The starting design is a 123-residue nanobody modelled against a MarR family transcriptional regulator from Vibrio. How it sits is uncertain, because the prediction gives it no reliable placement on the target.

Target sequence: MFESDKTKVRNLLVATRFGISASEMPTIIGVKQDKALKLINELKQEGEDIHSLGEGNNPEELVLYSIGEIEP

Starting nanobody: EVQLVESGGGLVQAGGSLRLSCAASGFTFDLYTEGWYRQAPGKQRVVVASITSTGTIEYSNSVKGRFTISRDNAKNTVYLQMNSLKPEDTAVYYCAKTTFWFDGGILQAAAYWGQGTQVTVSS

A model of the two together, with the target as the first chain:
């Protein structure tokens, strides 16, 4: 099965119940940070239940993302 | 069994420095992220610094330029050098590692946390 970068990002966000930052995605799934941020925004606009946790509201700040609740 | 043990917390005057350590045992994964998190009284636990298994580093804006995360792979230890400490940095600091693997083509993840170390910054 071939997976698009969007599918890889979605699957990672579903799998990580603890949240993950866009900066970690190149290491984990091979999707560059800037592309990961665009894809997260696309998934959110498409109705995915994107949750986020960080010390700020600026999209360029360190923010953990998930699909579903972020577990402590 | 994976264990993470934080050390290096304590009481320090504003403007001072502390170095936190997080020693891991039983952690043998190739694909992971790790980081430092903090929880101030009455607040949610938040990420302050992260580092990946390939060395990618990121900081929250509140600590950029003051804190440095680093890793000693030989000792399986992650450090947080905290300089120019402020009373606002007072919190319990936790280290965490998140691992990833594929099981039948399905991505899996697990996280491991330390017990926390108190950092108190007096004015």
């Amino acid at each position: 099965m071939f997976e698009s970068d969007k599918t890889k990002v979605r699957n990672l966000l579903v799998a990580t119940r603890f949240g993950i930052s866009a900066s970690e995605m190149p290491t984990i799934i091979g999707v560059k940070q800037d592309k990961a941020l665009k894809l997260i925004n696309e998934l959110k606009q498409e109705g995915e239940d994107i949750h986020s946790l960080g010390e700020g509201n600026n999209p360029e700040e360190l923010v953990l993302y998930s699909i579903g609740e972020i577990e402590p | 069994e994976v264990q993470l043990v934080e050390s290096g917390g304590g009481l320090v005057q504003a403007g001072g420095s502390l170095r936190l350590s997080c020693a891991a045992s039983g952690f043998t994964f190739d694909l992971y992220t790790e980081g430092w998190y903090r929880q101030a009284p009455g607040k949610q636990r938040v990420v302050v610094a992260s580092i990946t298994s390939t060395g990618t580093i990121e900081y929250s804006n509140s600590v950029k330029g003051r804190f440095t995360i680093s890793r000693d792979n030989a000792k399986n230890t992650v450090y947080l050098q905290m300089n120019s400490l402020k009373p606002e940095d007072t919190a319990v600091y936790y280290c965490a590692k998140t691992t990833f693997w594929f099981d039948g083509g399905i991505l899996q993840a697990a996280a491991y946390w330390g017990q926390g170390t108190q950092v108190t910054v007096s004015s």

All structures and outcomes here are computed, and experiments might show different effects. Residues are numbered sequentially along each chain, not by an antibody scheme. Every swap is made in the binder, on the best design so far, called the incumbent.

## Design 1: CDR1 and CDR3

What do L31E in CDR1 and A111L in CDR3 do together? Neither original residue has contacts that can be trusted. The pair is expected to hurt, so the start remains the incumbent. Placement is still uncertain, and the effect of the added charge cannot be separated from that of the added bulk.

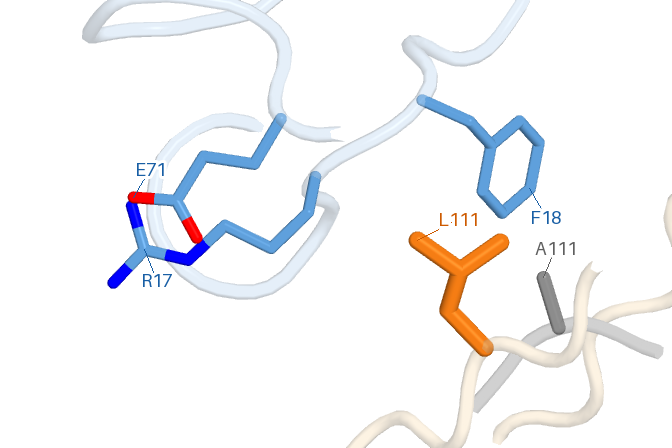
A111L is shown with the old side chain in gray, the new one in orange, and target R17, F18 and E71 in blue. In every panel, a dashed line is a polar contact in that particular model; the text counts only contacts that most of the models share.

## Design 2: Tyrosine at 52

How does T52Y fare, replacing a small CDR2 threonine of unknown contacts with an aromatic ring? Predicted binding is essentially unchanged, and the swap is not kept. This design also lacks a dependable pose, so no contacts explain the result.

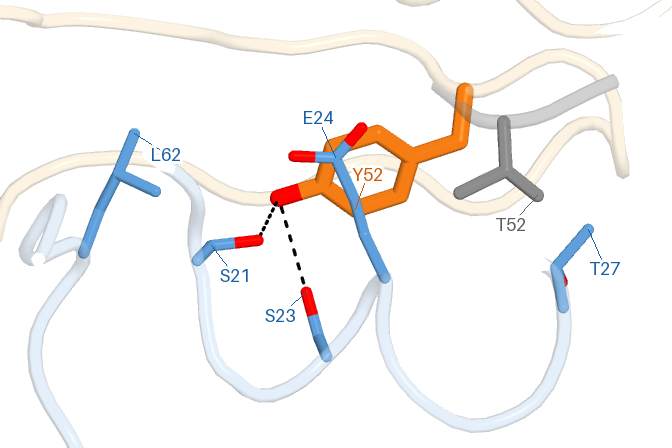
T52Y is shown with target S21, S23, E24, T27 and L62.

## Design 3: Positions 31 and 100

What if L31F adds a ring to CDR1 while F100N removes one from CDR3? The old residues' partners are unresolved. The result is a predicted loss, and the start stays. With the binder's position still in doubt, neither swap can be singled out.

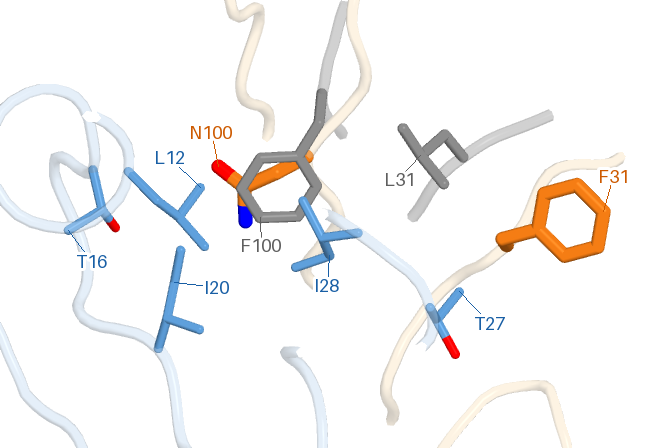
F100N and L31F are shown with target L12, T16, I20, T27 and I28.

## Design 4: Aspartate at 54

What follows when T54D puts an acid in CDR2, where threonine has no assignable partner? The swap is expected to help, and this design becomes the incumbent. The binder now takes a credible pose, with D54 hydrogen bonding to target T27 and resting against it. A short polar group meeting that hydroxyl may help locate the loop.

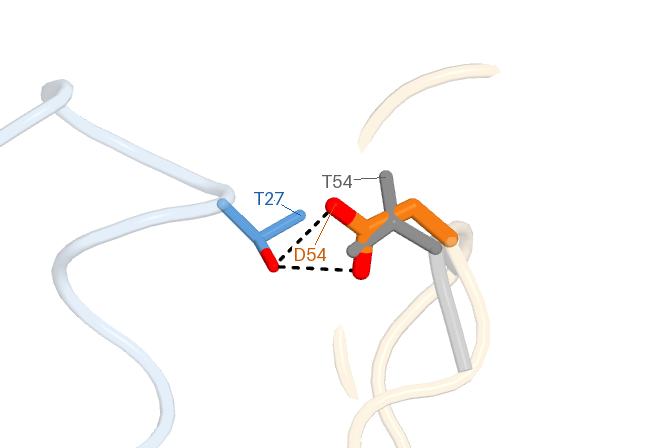
T54D is shown with target T27.

## Design 5: Arginine at 52

What does T52R do in CDR2? The threonine lies against target E24 and T27 and hydrogen bonds to the latter. The swap is predicted to destabilize the complex greatly and is dropped. The pose becomes unreliable. Arginine may forfeit threonine's close polar fit, though size alone is a doubtful explanation, since tyrosine is neutral in the unsettled starting design.

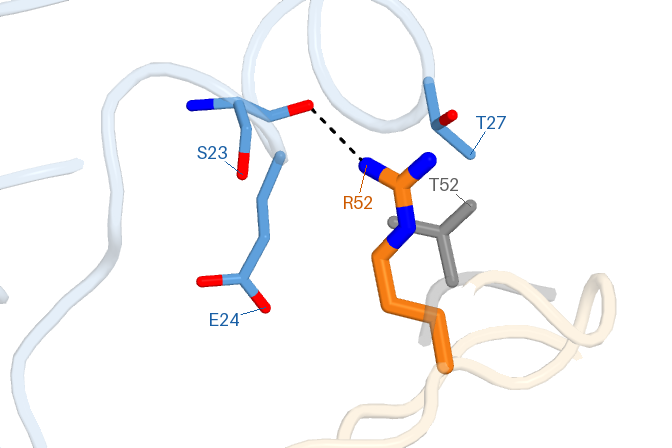
T52R is shown with target S23, E24 and T27.

## Design 6: Positions 50 and 58

How does CDR2 respond to S50N with E58Y? Binder S50 only grazes target S23, E24 and L62, while binder E58 contacts target S23 and L62 and hydrogen bonds to that serine. The pair is expected to hurt and is not kept. No trustworthy pose remains. Losing the acid's hydrogen bond could matter, but either swap may be responsible.

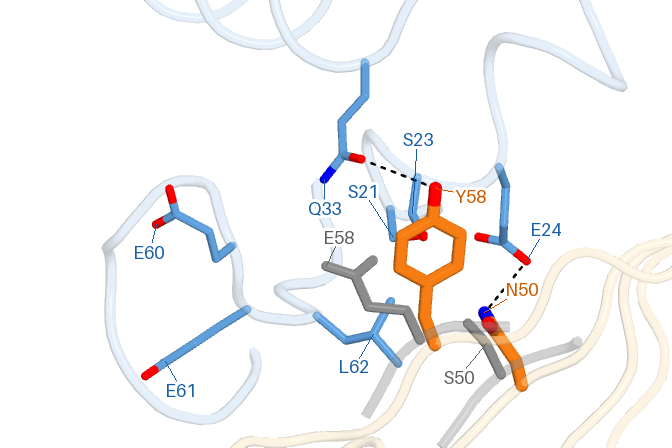
E58Y and S50N are shown with target residues including S23, E24 and L62.

## Design 7: Lysine at 98

What comes of T98K, at a CDR3 position with no consistent target contact? It brings a large predicted gain and joins D54 in the incumbent. K98 lies against target F18, hydrogen bonds to the backbone of target G19 and forms a salt bridge with target E24. Lysine probably suits the site because its hydrocarbon stem can cover the ring while its charged tip reaches polar partners. Elsewhere, binder A109 meets target F18, and binder T33 leaves target I28.

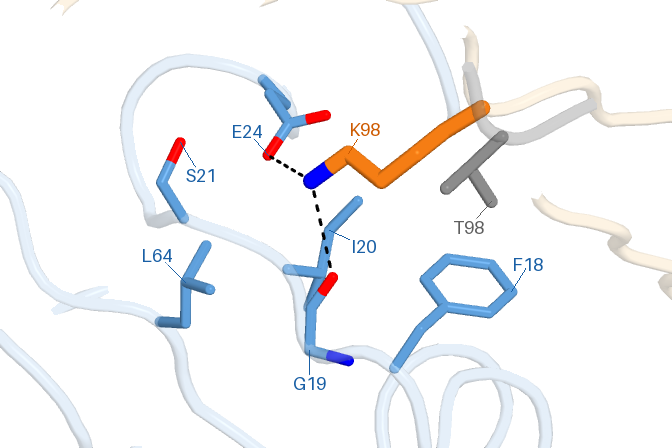
T98K is shown with target residues including F18, G19 and E24.

## Design 8: Asparagine at 109

What happens when A109N replaces the CDR3 methyl group resting on target F18? The swap is predicted to destabilize the complex, so alanine stays. N109 hydrogen bonds to the backbone of target A15 and R17, but both it and binder K98 lose their packing against target F18. Binder E58 also loses its hydrogen bond to target S23, and binder W113 leaves target P72. The new bonds apparently do not repay these losses.

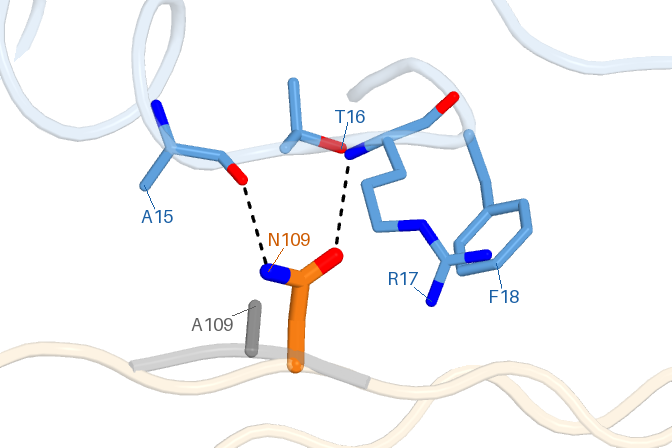
A109N is shown with target A15, T16, R17 and F18.

## Design 9: Positions 31 and 58

Do the conservative swaps L31I and E58D matter? In CDR1, L31 only brushes target T27 and I28, while in CDR2, E58 touches target S23 and L62 and hydrogen bonds to the serine. The pair is predicted to stabilize the complex, and both enter the incumbent. I31 now packs against target T27 and I28, and the shorter D58 keeps glutamate's contacts. Isoleucine's branching may fit this surface better, but the credit belongs to the pair.

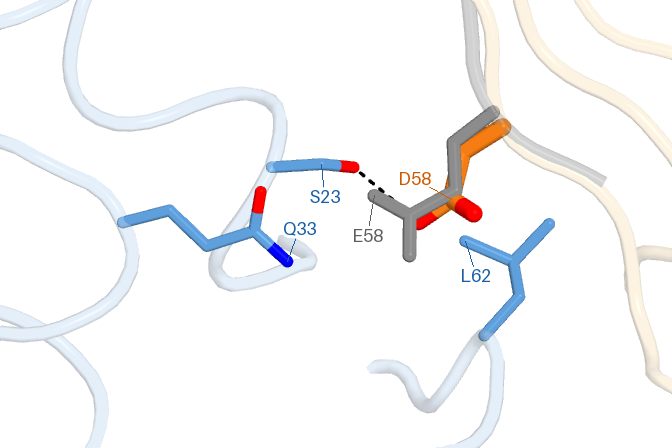
E58D is shown with target S23, Q33 and L62.

## Design 10: Positions 33 and 100

What is the effect of T33G with F100S? In CDR1, T33 contacts and hydrogen bonds to target E24, and in CDR3, F100 sits among target L12, F18, I20 and I28. The predicted loss is large, and the incumbent stands.

G33 and S100 merely skim target E24 and I28, respectively. Binder I31 leaves target T27 and I28, while binder Y32 settles against target I20 and I28. Giving up both a hydrogen bond and hydrophobic burial is the likely cost.

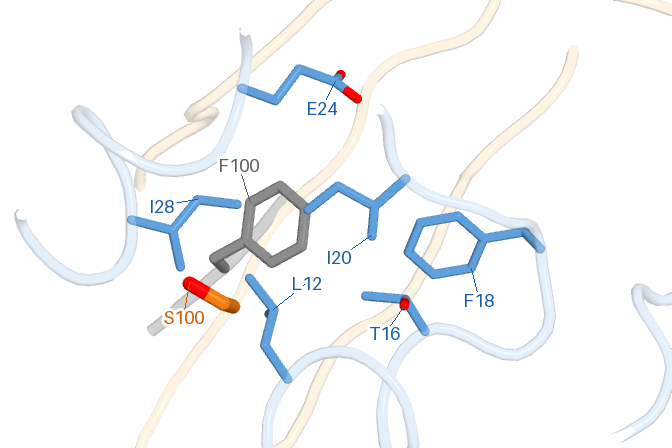
F100S is shown with target residues including L12, F18, I20 and I28.

## Design 11: Positions 109 and 110

How does CDR3 take A109F with A110L? The first alanine rests on target F18, and the second hardly reaches it. The pair is expected to hurt greatly and is discarded.

F109 spreads over target L12, A15, T16, F18, I20 and I28, while L110 grazes target R17 and F18. Binder Y32 gains target E24 and I28, but binder I31 loses its packing and binder T52 its hydrogen bond to target T27. The added bulk may shift the other loops, so a residue can gain contacts at the interface's expense.

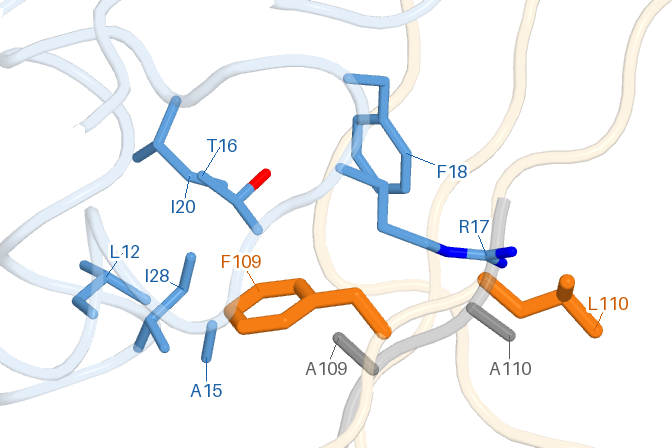
A109F and A110L are shown with target residues including L12, A15, R17 and F18.

## Design 12: Serine at 54

What does D54S change, given that this CDR2 aspartate touches and hydrogen bonds to target T27? Predicted binding stays about level, and the incumbent keeps D54. Serine makes the same contacts, which suggests that the negative charge is not essential. The contacts do not explain why the original threonine, also a hydroxyl residue, does less well.

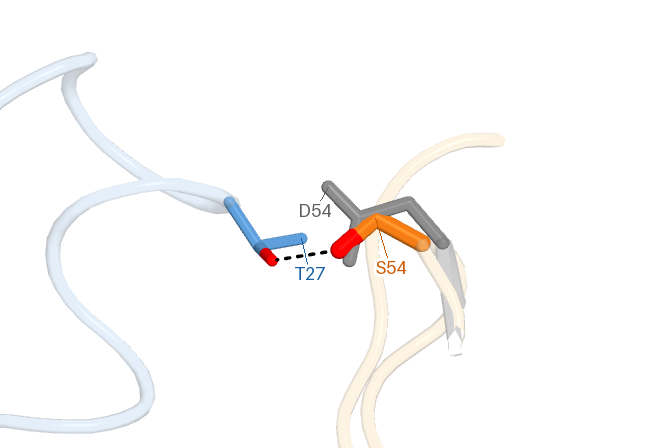
D54S is shown with target T27.

## Design 13: Positions 100 and 102

What if F100V and F102M replace two CDR3 rings? F100 occupies the hydrophobic patch of target L12, F18, I20 and I28, whereas F102 only brushes target I28. The result is a predicted loss, so both rings stay.

V100 reaches only target I28, and M102 has no lasting contact. Binder Y32 and T33 gain target I28 and binder A109 gains target A15, but binder I31 loses its packing. Poorer coverage of the patch is a plausible cause, though the swaps are not separated.

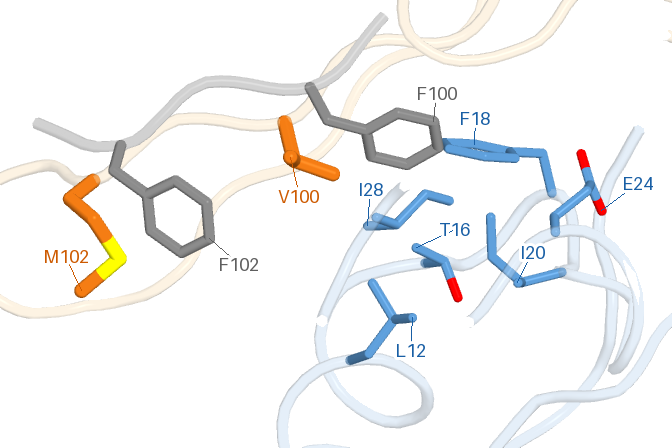
F100V and F102M are shown with target residues including L12, F18, I20 and I28.

## Design 14: Positions 56 and 98

How do T56R and K98N fare together? In CDR2, T56 skims target S23 and T27, while in CDR3, K98 engages target F18, G19 and E24. The pair is predicted to destabilize the complex and is left behind.

R56 lies against target P26. N98 keeps target F18 but lacks the backbone hydrogen bond and salt bridge, probably because it is shorter and uncharged. Binder T33 gains target I28 as binder I31 loses its packing. The missing lysine bonds may explain the result, though R56 could contribute.

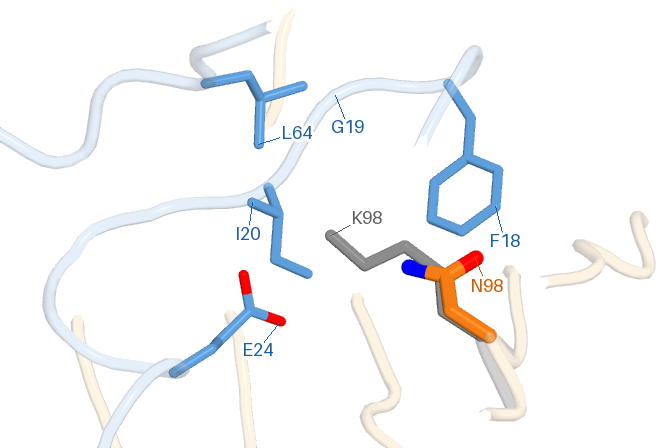
K98N is shown with target F18, G19, I20, E24 and L64.

## Design 15: Methionine at 59

What does Y59M do to a CDR2 position that just brushes target L62? It is expected to hurt, and tyrosine is retained. Methionine touches target L62 just as lightly, but binder I31 loses its hold on target T27 and I28. The local contacts offer no explanation, although tyrosine might support the binder's own shape.

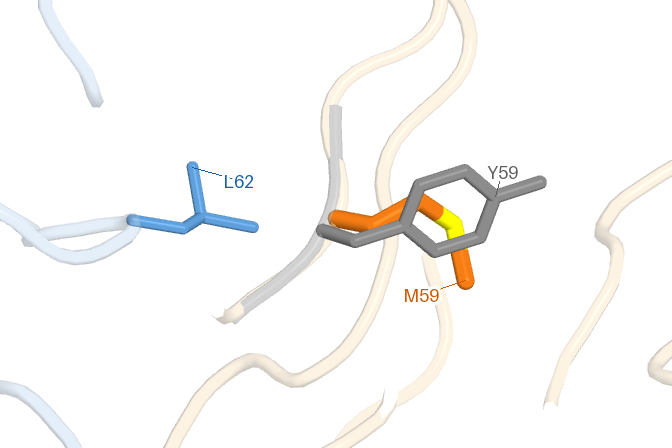
Y59M is shown with target L62.

## Design 16: Isoleucine at 100

What happens with F100I alone, replacing the CDR3 ring that meets target L12, F18, I20 and I28? There is a predicted loss, and the incumbent holds. I100 keeps target L12 and I28 but misses the rest of the patch. Binder Y32 gains target I28, and binder I31 loses its packing. Hydrophobicity alone seems insufficient without the ring's reach and broad face.

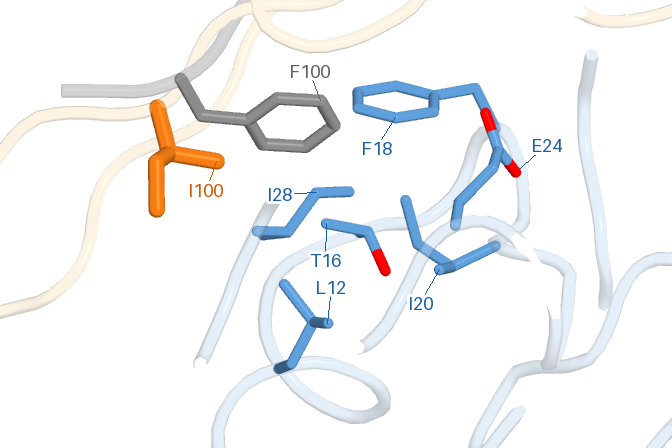
F100I is shown with target residues including L12, F18, I20 and I28.

## Design 17: Positions 33 and 58

What follows from T33S in CDR1 with D58G in CDR2? T33 contacts and hydrogen bonds to target E24, while D58 does likewise with target S23 and also touches target L62. The pair is predicted to destabilize the complex greatly, and neither is kept.

S33 preserves threonine's contacts, but G58 only grazes target L62. Binder I31 loses its packing, although binder K98, F100 and L107 gain target I20, T16 and A15, respectively. The lost aspartate contacts and glycine's flexibility are plausible causes, but the missing methyl at position 33 may also matter.

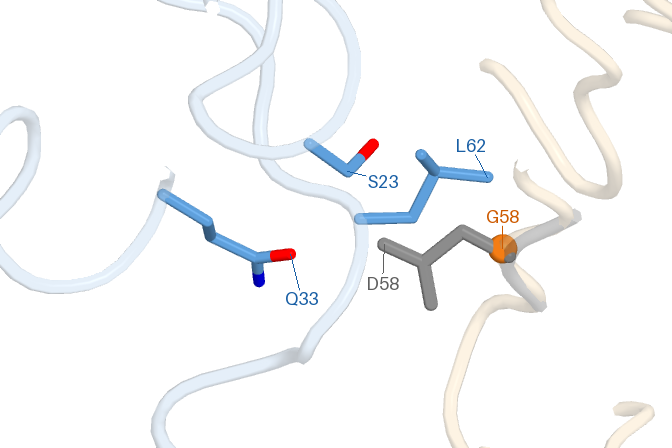
D58G is shown with target S23, Q33 and L62.

## Design 18: Arginine at 33

What does T33R do where the CDR1 threonine touches and hydrogen bonds to the acidic target E24? It is expected to hurt greatly, so threonine stays. The binder can no longer be placed reliably. Despite the complementary charge, arginine may be too long here, especially with binder K98 already paired to that glutamate.

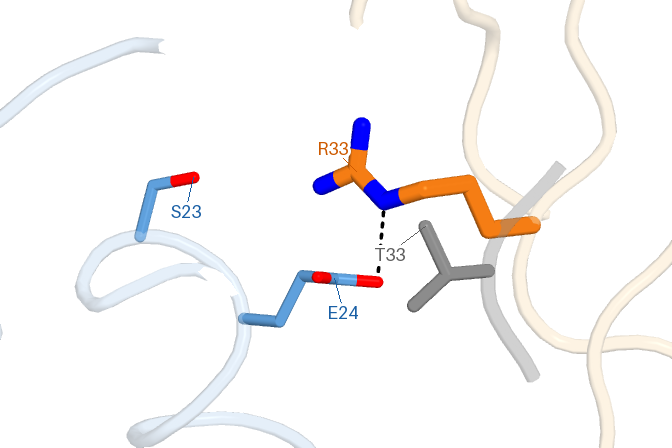
T33R is shown with target S23 and E24.

## Design 19: Positions 54 and 100

How does D54S combine with F100R? In CDR2, D54 hydrogen bonds to target T27, and in CDR3, F100 covers the target's hydrophobic patch. The outcome is a large predicted loss, leaving the incumbent in place. No dependable pose emerges. Since D54S alone is neutral, the likelier cause is arginine bringing a charge to a nonpolar site.

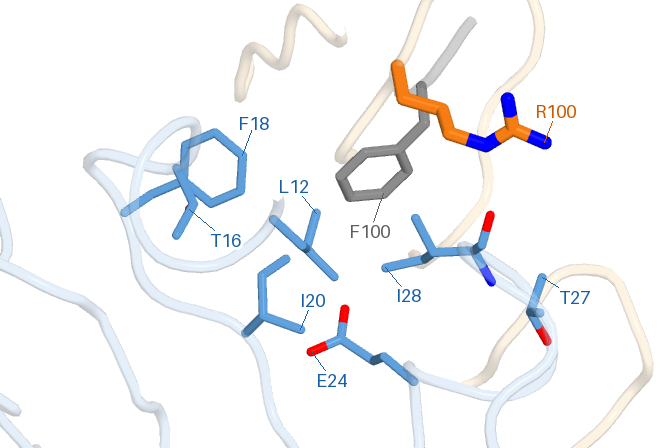
F100R is shown with target residues including L12, F18, I20 and I28.

## The overall best

Design 9 ranks highest. It carries L31I, T54D, E58D and T98K, for a large predicted gain over the start and a confidently modelled interface.

Its sequence: EVQLVESGGGLVQAGGSLRLSCAASGFTFDIYTEGWYRQAPGKQRVVVASITSDGTIDYSNSVKGRFTISRDNAKNTVYLQMNSLKPEDTAVYYCAKKTFWFDGGILQAAAYWGQGTQVTVSS

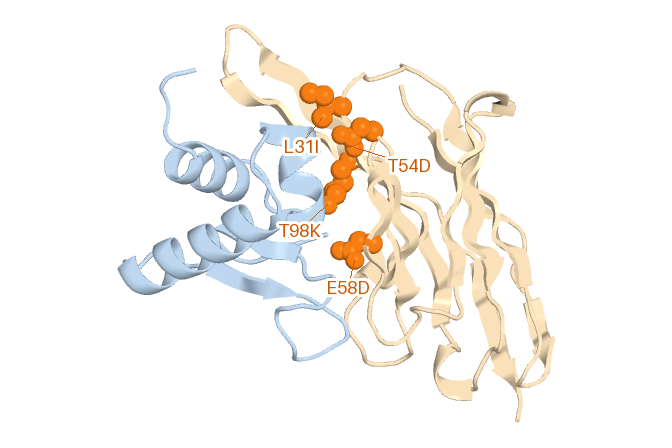
The final complex is shown with the target in pale blue, the binder in pale orange, and side chains that differ from the start as orange spheres.

## What this target wants

In CDR3, the predictions favor phenylalanine at binder position 100 to cover target L12, F18, I20 and I28, and lysine at 98 to reach target F18, G19 and E24. Binder A109 and A111 add small contacts with target F18, and binder L107 meets target L12.

Along the helical target residues S23, E24 and T27, they favor compact hydrogen-bonding side chains on the binder: threonine at 33 and 52, aspartate or serine at 54, and aspartate at 58. That last choice is favored together with isoleucine at 31, which lies against target T27 and I28.

The framework also contributes to the modelled interface, though no swap tests it. Binder Y37, Q44, V46 and V47 cover a surface including target L53, L62 and L64. Binder R38, S60 and S62 make polar contacts with target E55, and binder N61 and W113 meet target E61 and P72, respectively.

The predictions disfavor arginine at binder positions 33, 52 and 100, smaller replacements for F100, asparagine at 109 and methionine at 59. They also disfavor enlarging 109 and 110 together or trimming 33 and 58 together. Overall, they favor new contacts that leave the hydrophobic patch covered and the neighboring hydrogen bonds intact.